The binder covers a broad surface on the N-acetyltransferase domain of mycothiol acetyltransferase from Thermomonospora curvata, taking in exposed strand edges and a neighboring helical face. It is a 76-residue minibinder that lays one strand and two helices against this surface.

Target sequence: VTIRTFEPGRDETAWLRVNGRAFADHPEQGAWTLEDLRARQAEPWFDPAGLFLAERDGRLIGFHWTKVHPDPIGEVYVVGVDPSAQGLGLGRVLTLIGLHHLRDRGLPAVMLYVDESNRPALRLYESLGFTRYAVDVMYQSPPPH

Starting binder sequence: MNNFAFMNMKPKNLDDDKPLLAILRFLLRELKETKDPEEREFIKELIKFVIKELKKIDGDDGKLSAKIREAIAEIR

Here is the predicted structure of the unmutated complex.
Amino acid sequence: VTIRTFEPGRDETAWLRVNGRAFADHPEQGAWTLEDLRARQAEPWFDPAGLFLAERDGRLIGFHWTKVHPDPIGEVYVVGVDPSAQGLGLGRVLTLIGLHHLRDRGLPAVMLYVDESNRPALRLYESLGFTRYAVDVMYQSPPPH
Amino acid sequence: MNNFAFMNMKPKNLDDDKPLLAILRFLLRELKETKDPEEREFIKELIKFVIKELKKIDGDDGKLSAKIREAIAEIR
């Protein structure tokens, strides 16, 4: 397994494949097209140095896309793992790689959104030191990206 | 209505080796319980990566080396 960063102009097709496979049961995230990806690459916050790719045998098997807001606040934006690699610890490793990147940037905070029904992810994030906002946060919709 | 949790953390909480050690223990348990040879090799690759990252944090810390050996011994 090798960890590298996303290279614009080269990694789009492979990223779309792993994202679509990782989120096959998610009607929005799993349905991204090249046009959706390029729209995000055009955003002022896009920084390929914060988009980590996991590769094995020449194939992408997972990623962690980090985001830095202008505040500045960091975000665990999207973490995806190919089904063939799920349940083996890659998601945990990718999460920490992105968090270390955001720490090394000197950011005062990192945030994320997670579906309340995703118990394994909630347990992981709490074990890494994430805490929830107050009750009012539980009624907020996630911001659009 | 979708129910999403907003969560945050202070990244300086990651300055010690505790999160990496927790991941190492998780991976070592997965290796012990996994029978498929290809999956076992993949988990070993992740373990090697995590150990490399631990050494960057602690350097030549003898306590870290002992923690790594103890975690490895627990799976044997």

Every structure here is computed, and every verdict on binding comes from a prediction of the interface rather than a measurement. Each mutant carries replacements in the binder and is compared with the reference, the best design so far, which is initially the starting sequence.

## Mutant 1

M9G+F42Y is predicted to impair binding severely. No reliable pose emerges, so only the old contacts offer clues. Binder M9, in the strand, lies against target V110 and F130, while F42, in the second helix, nestles among target V1, R56, I61, A85, L88 and L90. Glycine removes a side chain and tyrosine brings a hydroxyl to a largely nonpolar patch; either could be costly.

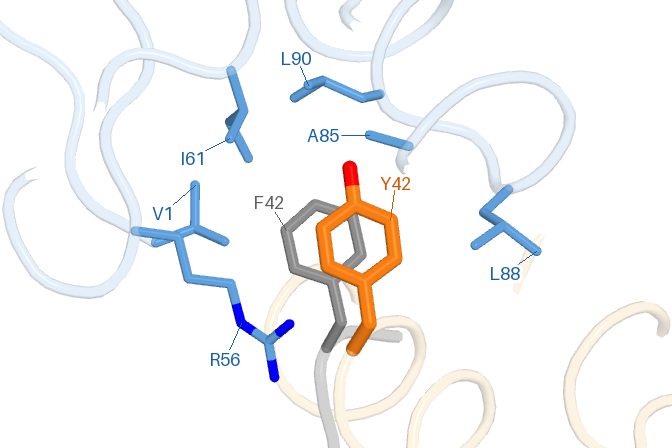
F42Y beside target V1, R56, I61, A85, L88 and L90, with the old side chain gray, the new one orange and target residues blue. Throughout, dashed lines are the polar contacts of just the one model drawn; the text goes by what most predictions agree on, which may be fewer bonds.

## Mutant 2

The computed affinity of F6H+F26S is about that of the reference. Histidine keeps the strand's contacts with target Y113 and Y133 and adds M111 and Q140. In the first helix, serine trades packing against target G89 and R92 for a hydrogen bond to R92. Gains and losses may balance, and the reference stands.

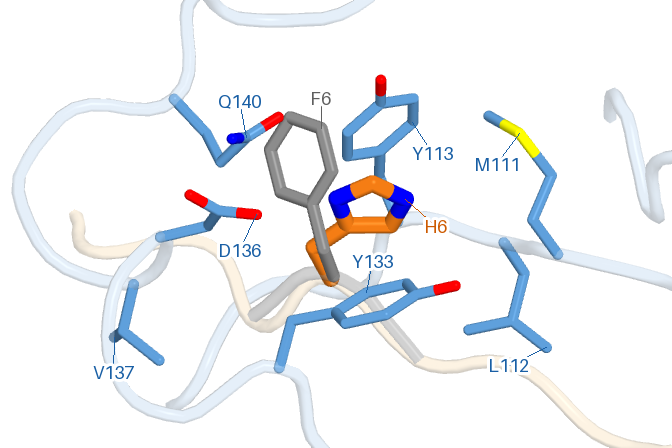
F6H with target M111, Y113, Y133 and Q140.

## Mutant 3

If we introduce N3E+D15L, we expect looser binding. Both positions lie in loops. Glutamate keeps the backbone hydrogen bond to target E116 but stops packing against that similarly charged residue. Leucine cannot form the salt bridge that D15 makes with target R103, and is probably a poor partner for arginine's charged tip.

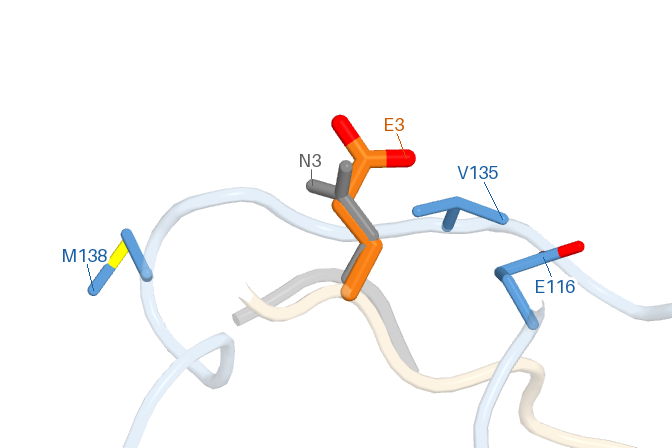
N3E near target E116, V135 and M138.

## Mutant 4

F4Y+K10M+L14F+F42Y falls far below the reference in predicted binding. Binder M10 gains packing along target residues 107 to 110, and F14 stays against target L99 and H100. However, Y4 only grazes the target strand, and Y42 loses target A85, L88 and L90. The lost nonpolar contacts may outweigh the gain.

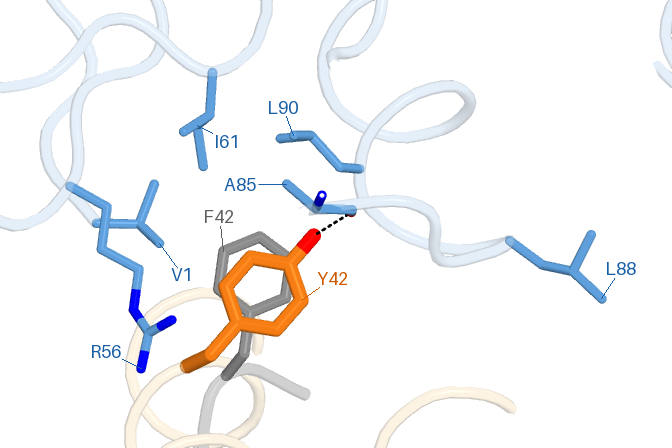
F42Y amid target V1, R56, I61, L88 and L90.

## Mutant 5

N3D+F6L+K10A+F49M brings a large predicted loss of affinity. Binder D3 sits near the like charge of target E116, and A10 has no stable partner. L6 bonds through its backbone to target T131 instead of Y133, suggesting that the strand has slipped. In the second helix, M49 reaches target V1 but gives up V93 and I97.

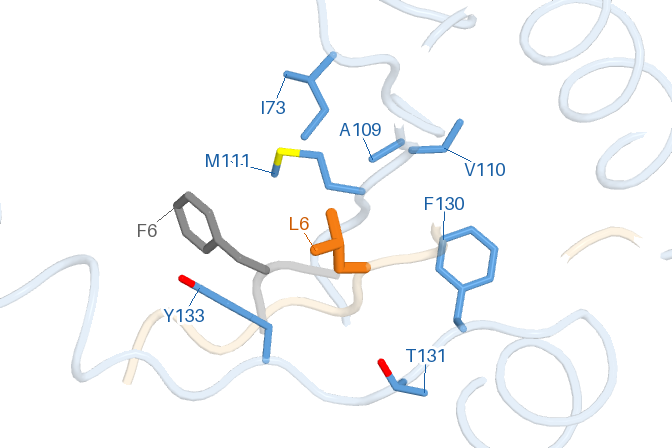
F6L near target A109, M111, T131 and Y133, with the old binder superposed on the new pose.

## Mutant 6

F4Y+M9A probably impairs binding, according to the model. Tyrosine finds hydrogen bonds to target V114 and E116, but alanine loses the backbone bond to target V110 and the packing against V110 and F130. As with glycine earlier, a small residue at binder position 9 may leave nonpolar surface uncovered.

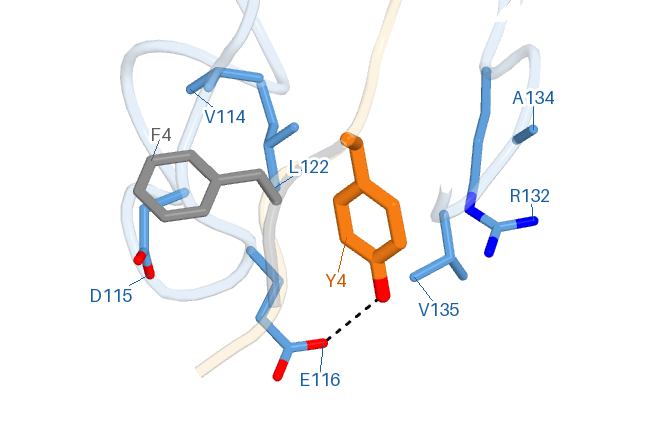
F4Y with target V114, E116 and R132.

## Mutant 7

Relative to the reference, D15S+L46V has a far lower predicted affinity. The model cannot place it with confidence. Serine removes the charge facing target R103. Valine, shorter than leucine and less suited to a helix, may fail to cover target G89 and L90.

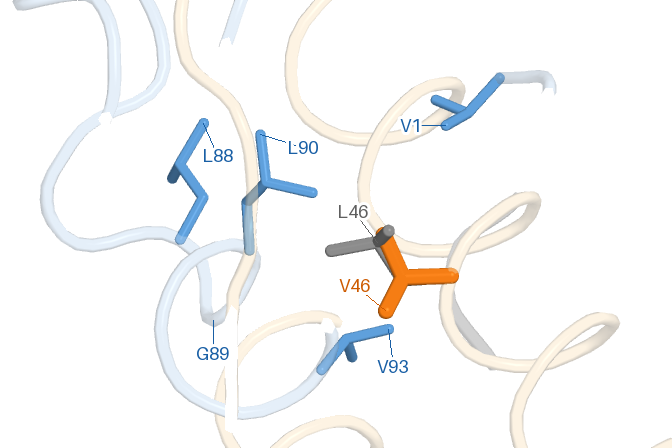
L46V near target G89, L90 and V93, with the mutant superposed on the earlier pose.

## Mutant 8

With P19N+F42E, we expect much looser binding. Again there is no dependable pose. Binder P19, in the first helix, normally rests on target L128, and F42 on the patch around target I61, L88 and L90. Both replacements put polar groups against hydrocarbon, a cost that nearby target R56 apparently cannot offset.

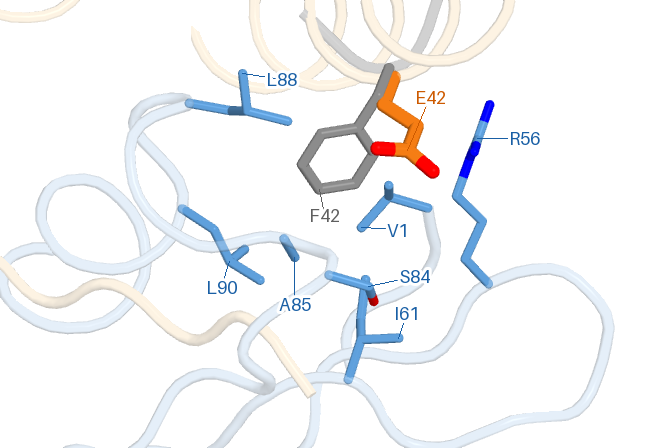
F42E among target R56, I61, L88 and L90, with the mutant superposed on the earlier pose.

## Mutant 9

N3D+F4D+A5V+P11Q is computed to underperform the reference badly. Its pose is uncertain. Two new aspartates in a segment that runs past target D115 and E116 could cause repulsion. The mutant also changes binder A5, whose backbone pairs with target V114, and P11, which rests on target L107, A109 and V110.

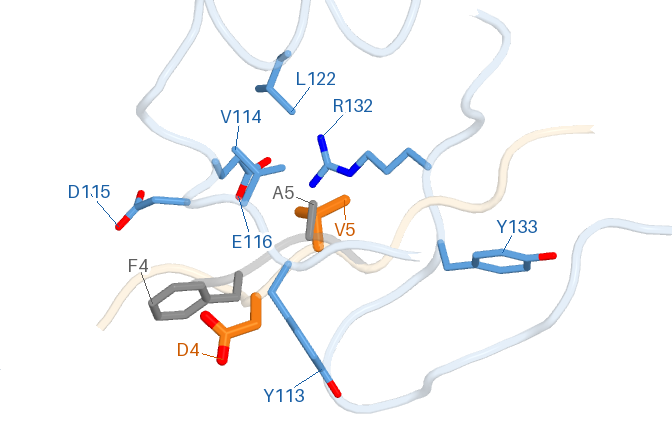
A5V and F4D near target Y113, V114, D115 and E116.

## Mutant 10

The prediction for A5L+M7I+L20V+F42R is a steep drop in affinity. Without a trustworthy pose, the cause remains open. Binder M7 normally reaches target L112, Y125 and F130, and L20 covers target L96 and H100; branched substitutes may fit differently. Arginine at position 42 would bring positive charge beside target R56.

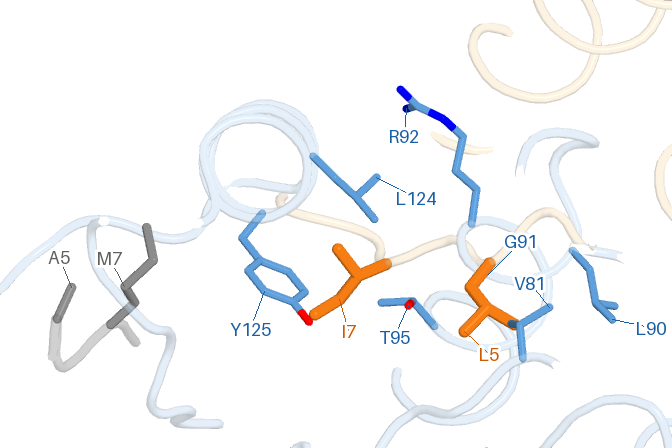
M7I and A5L with target L90, R92, L124 and Y125, the mutant superposed on the earlier pose.

## Mutant 11

N8K+F49I is a predicted improvement in binding. Lysine retains the backbone bond to target T131 and the contact with M111, and its long side chain now also lies against Y133. Isoleucine keeps target I3 and V93, exchanging I97 for V1. Binder E53 gains a hydrogen bond to target H100. Neither replacement can be credited alone, and both enter the new reference.

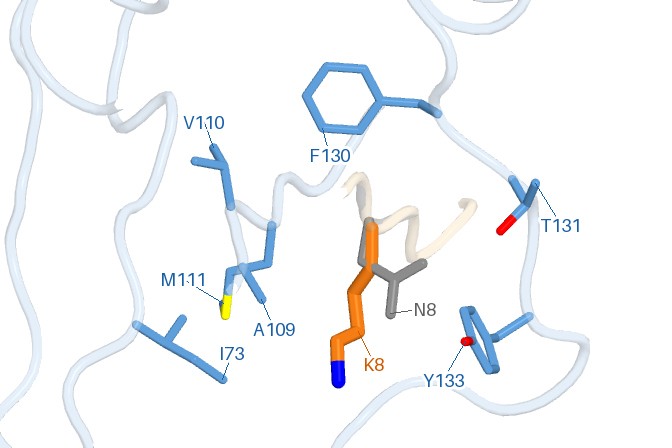
N8K with target M111, T131 and Y133.

## Mutant 12

The modelled affinity of F6G+M7E is far below that of the new reference. Glycine abandons the packing against target M111, Y113 and Y133. Glutamate forms a salt bridge with target R132, but approaches E116 and loses methionine's contacts with L112, Y125 and F130. Backbone pairing disappears at both positions, suggesting a loosened strand.

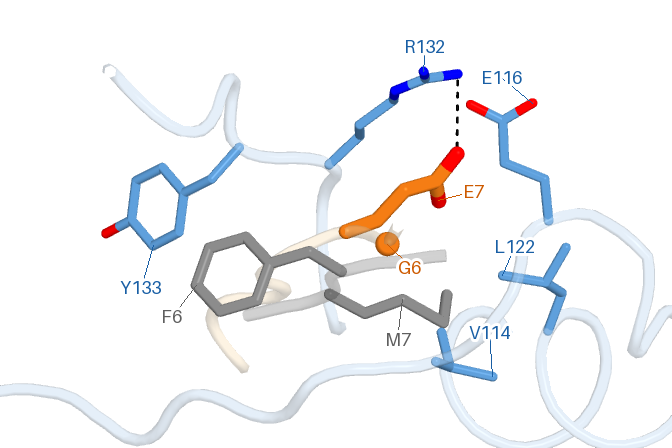
M7E and F6G near target V114, E116 and R132, with the old binder superposed on the new pose.

## Mutant 13

Introducing A5G+F6G+M7I+K8M is expected to loosen binding. The strand slides by two residues: binder I7 takes over the backbone bond to target V114, M8 pairs with target Y133, and M9 with target L112. The two glycines contribute little contact, and their flexibility may make the new arrangement costly.

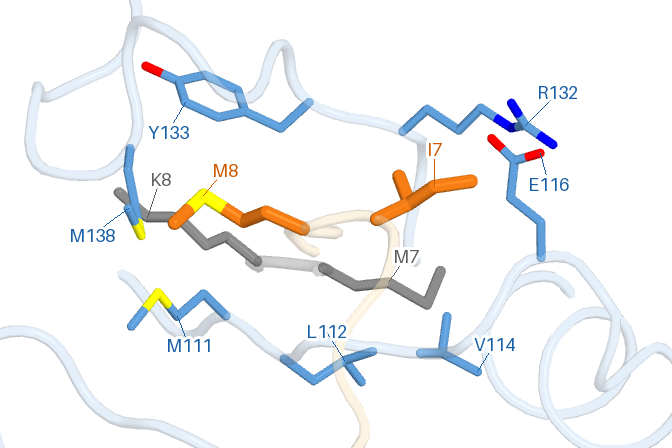
M7I and K8M near target M111, V114, E116 and Y133, with the old binder superposed on the new pose.

## Mutant 14

M7E+P11L+D15N+L20A outperforms the reference in predicted binding. The strand again slides by two. Binder E7 pairs with target V114, and M9 inherits the site around target L112, Y125 and F130. L11 packs against target L99 and F130 and, having the backbone NH that proline lacks, can pair with V110. Binder N15 hydrogen-bonds to target R103, while A20 keeps only target L96.

M7E also appears in mutant 12, and E7 still sits near target E116, so the gain plausibly reflects the whole rearrangement, here with F6 retained. All four replacements carry forward into the new reference.

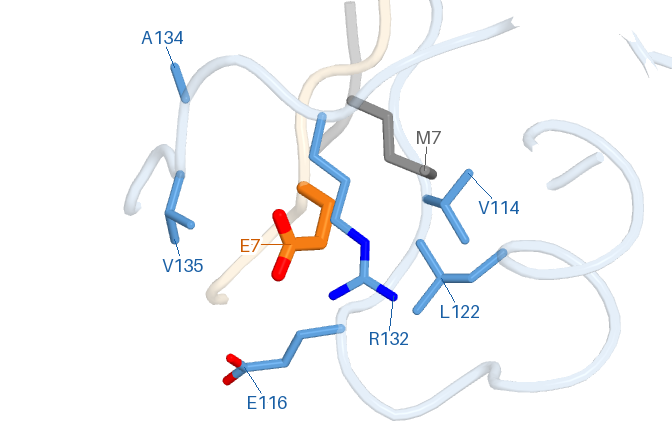
M7E near target V114, E116 and L122, with the old binder superposed on the new pose.

## Mutant 15

E30K+E53I makes little predicted difference to affinity. Binder position 30, in the first helix, only brushes the target near G87 with either charge. In the second helix, isoleucine keeps target L96 and I97 and exchanges the hydrogen bond to H100 for packing, apparently an even trade. The reference stands.

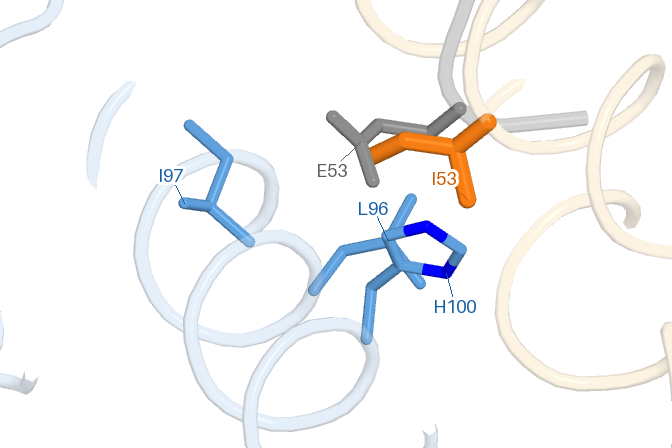
E53I with target L96, I97 and H100.

## Mutant 16

L11W+E30D+F42Y+I57L is predicted to impair binding greatly. Tryptophan keeps leucine's partners, D30 remains peripheral, and L57 still meets target H100 and R103. Binder Y42, however, loses target I61 and L90, and K8 loses the salt bridge it makes with target D136 in the reference. F42Y is a recurring suspect, although it is never tested alone.

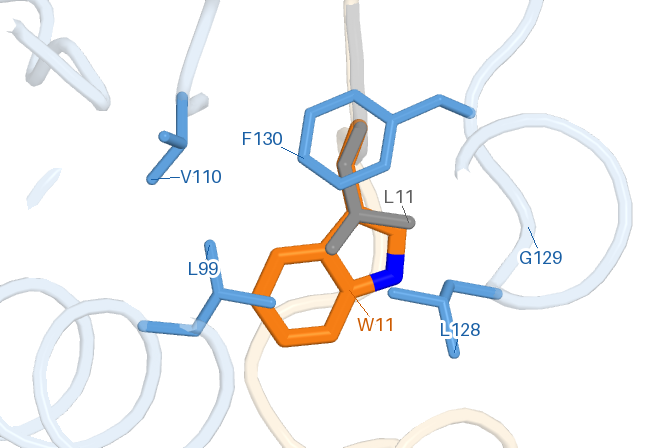
L11W with target L99, V110, G129 and F130.

## What the target asks of a binder

The best design is mutant 14, which carries M7E+N8K+P11L+D15N+L20A+F49I. Its interface is modelled with confidence, and its predicted binding is far better than that of the starting design.

Final binder sequence: MNNFAFEKMKLKNLNDDKPALAILRFLLRELKETKDPEEREFIKELIKIVIKELKKIDGDDGKLSAKIREAIAEIR

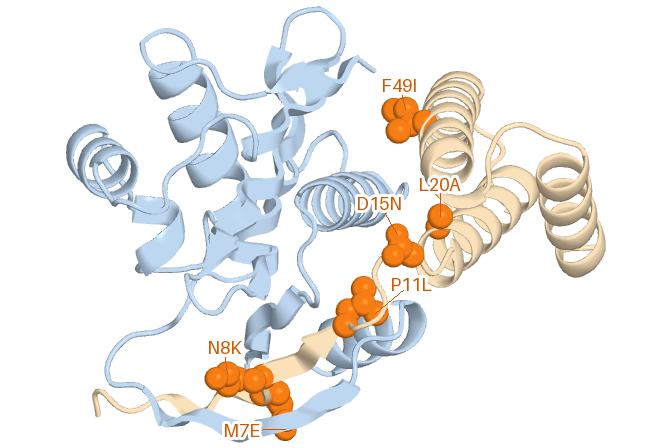
The final complex, with the target pale blue, the binder pale orange and the side chains that differ from the start as orange spheres.

The predictions favor a binder strand that pairs with the target on both edges, along V110 to V114 and along T131 to M138. In the final alignment, binder F6 supplies a ring against target Y113, and K8 spans target M111 and Y133 to reach D136. Binder M9 and L11 provide sizeable nonpolar side chains around target L99, L112, Y125 and F130. A polar residue at position 15 suits target R103, and it need not be charged.

On the helical face, the predictions favor keeping F42 against target I61, L88 and L90, with aliphatic residues at binder positions 46 and 49 covering target V93 and its neighbors. Binder E45 pairs with target R56. Positions 26, 30 and 53 appear more tolerant.

The changes to avoid, on this computed evidence, are glycine in the strand, a small residue at position 9, acidic residues at positions 3 and 4, and tyrosine or a charge at position 42. Each occurs only in mutants predicted to bind less well, but always alongside other replacements, so these cautions remain inferences.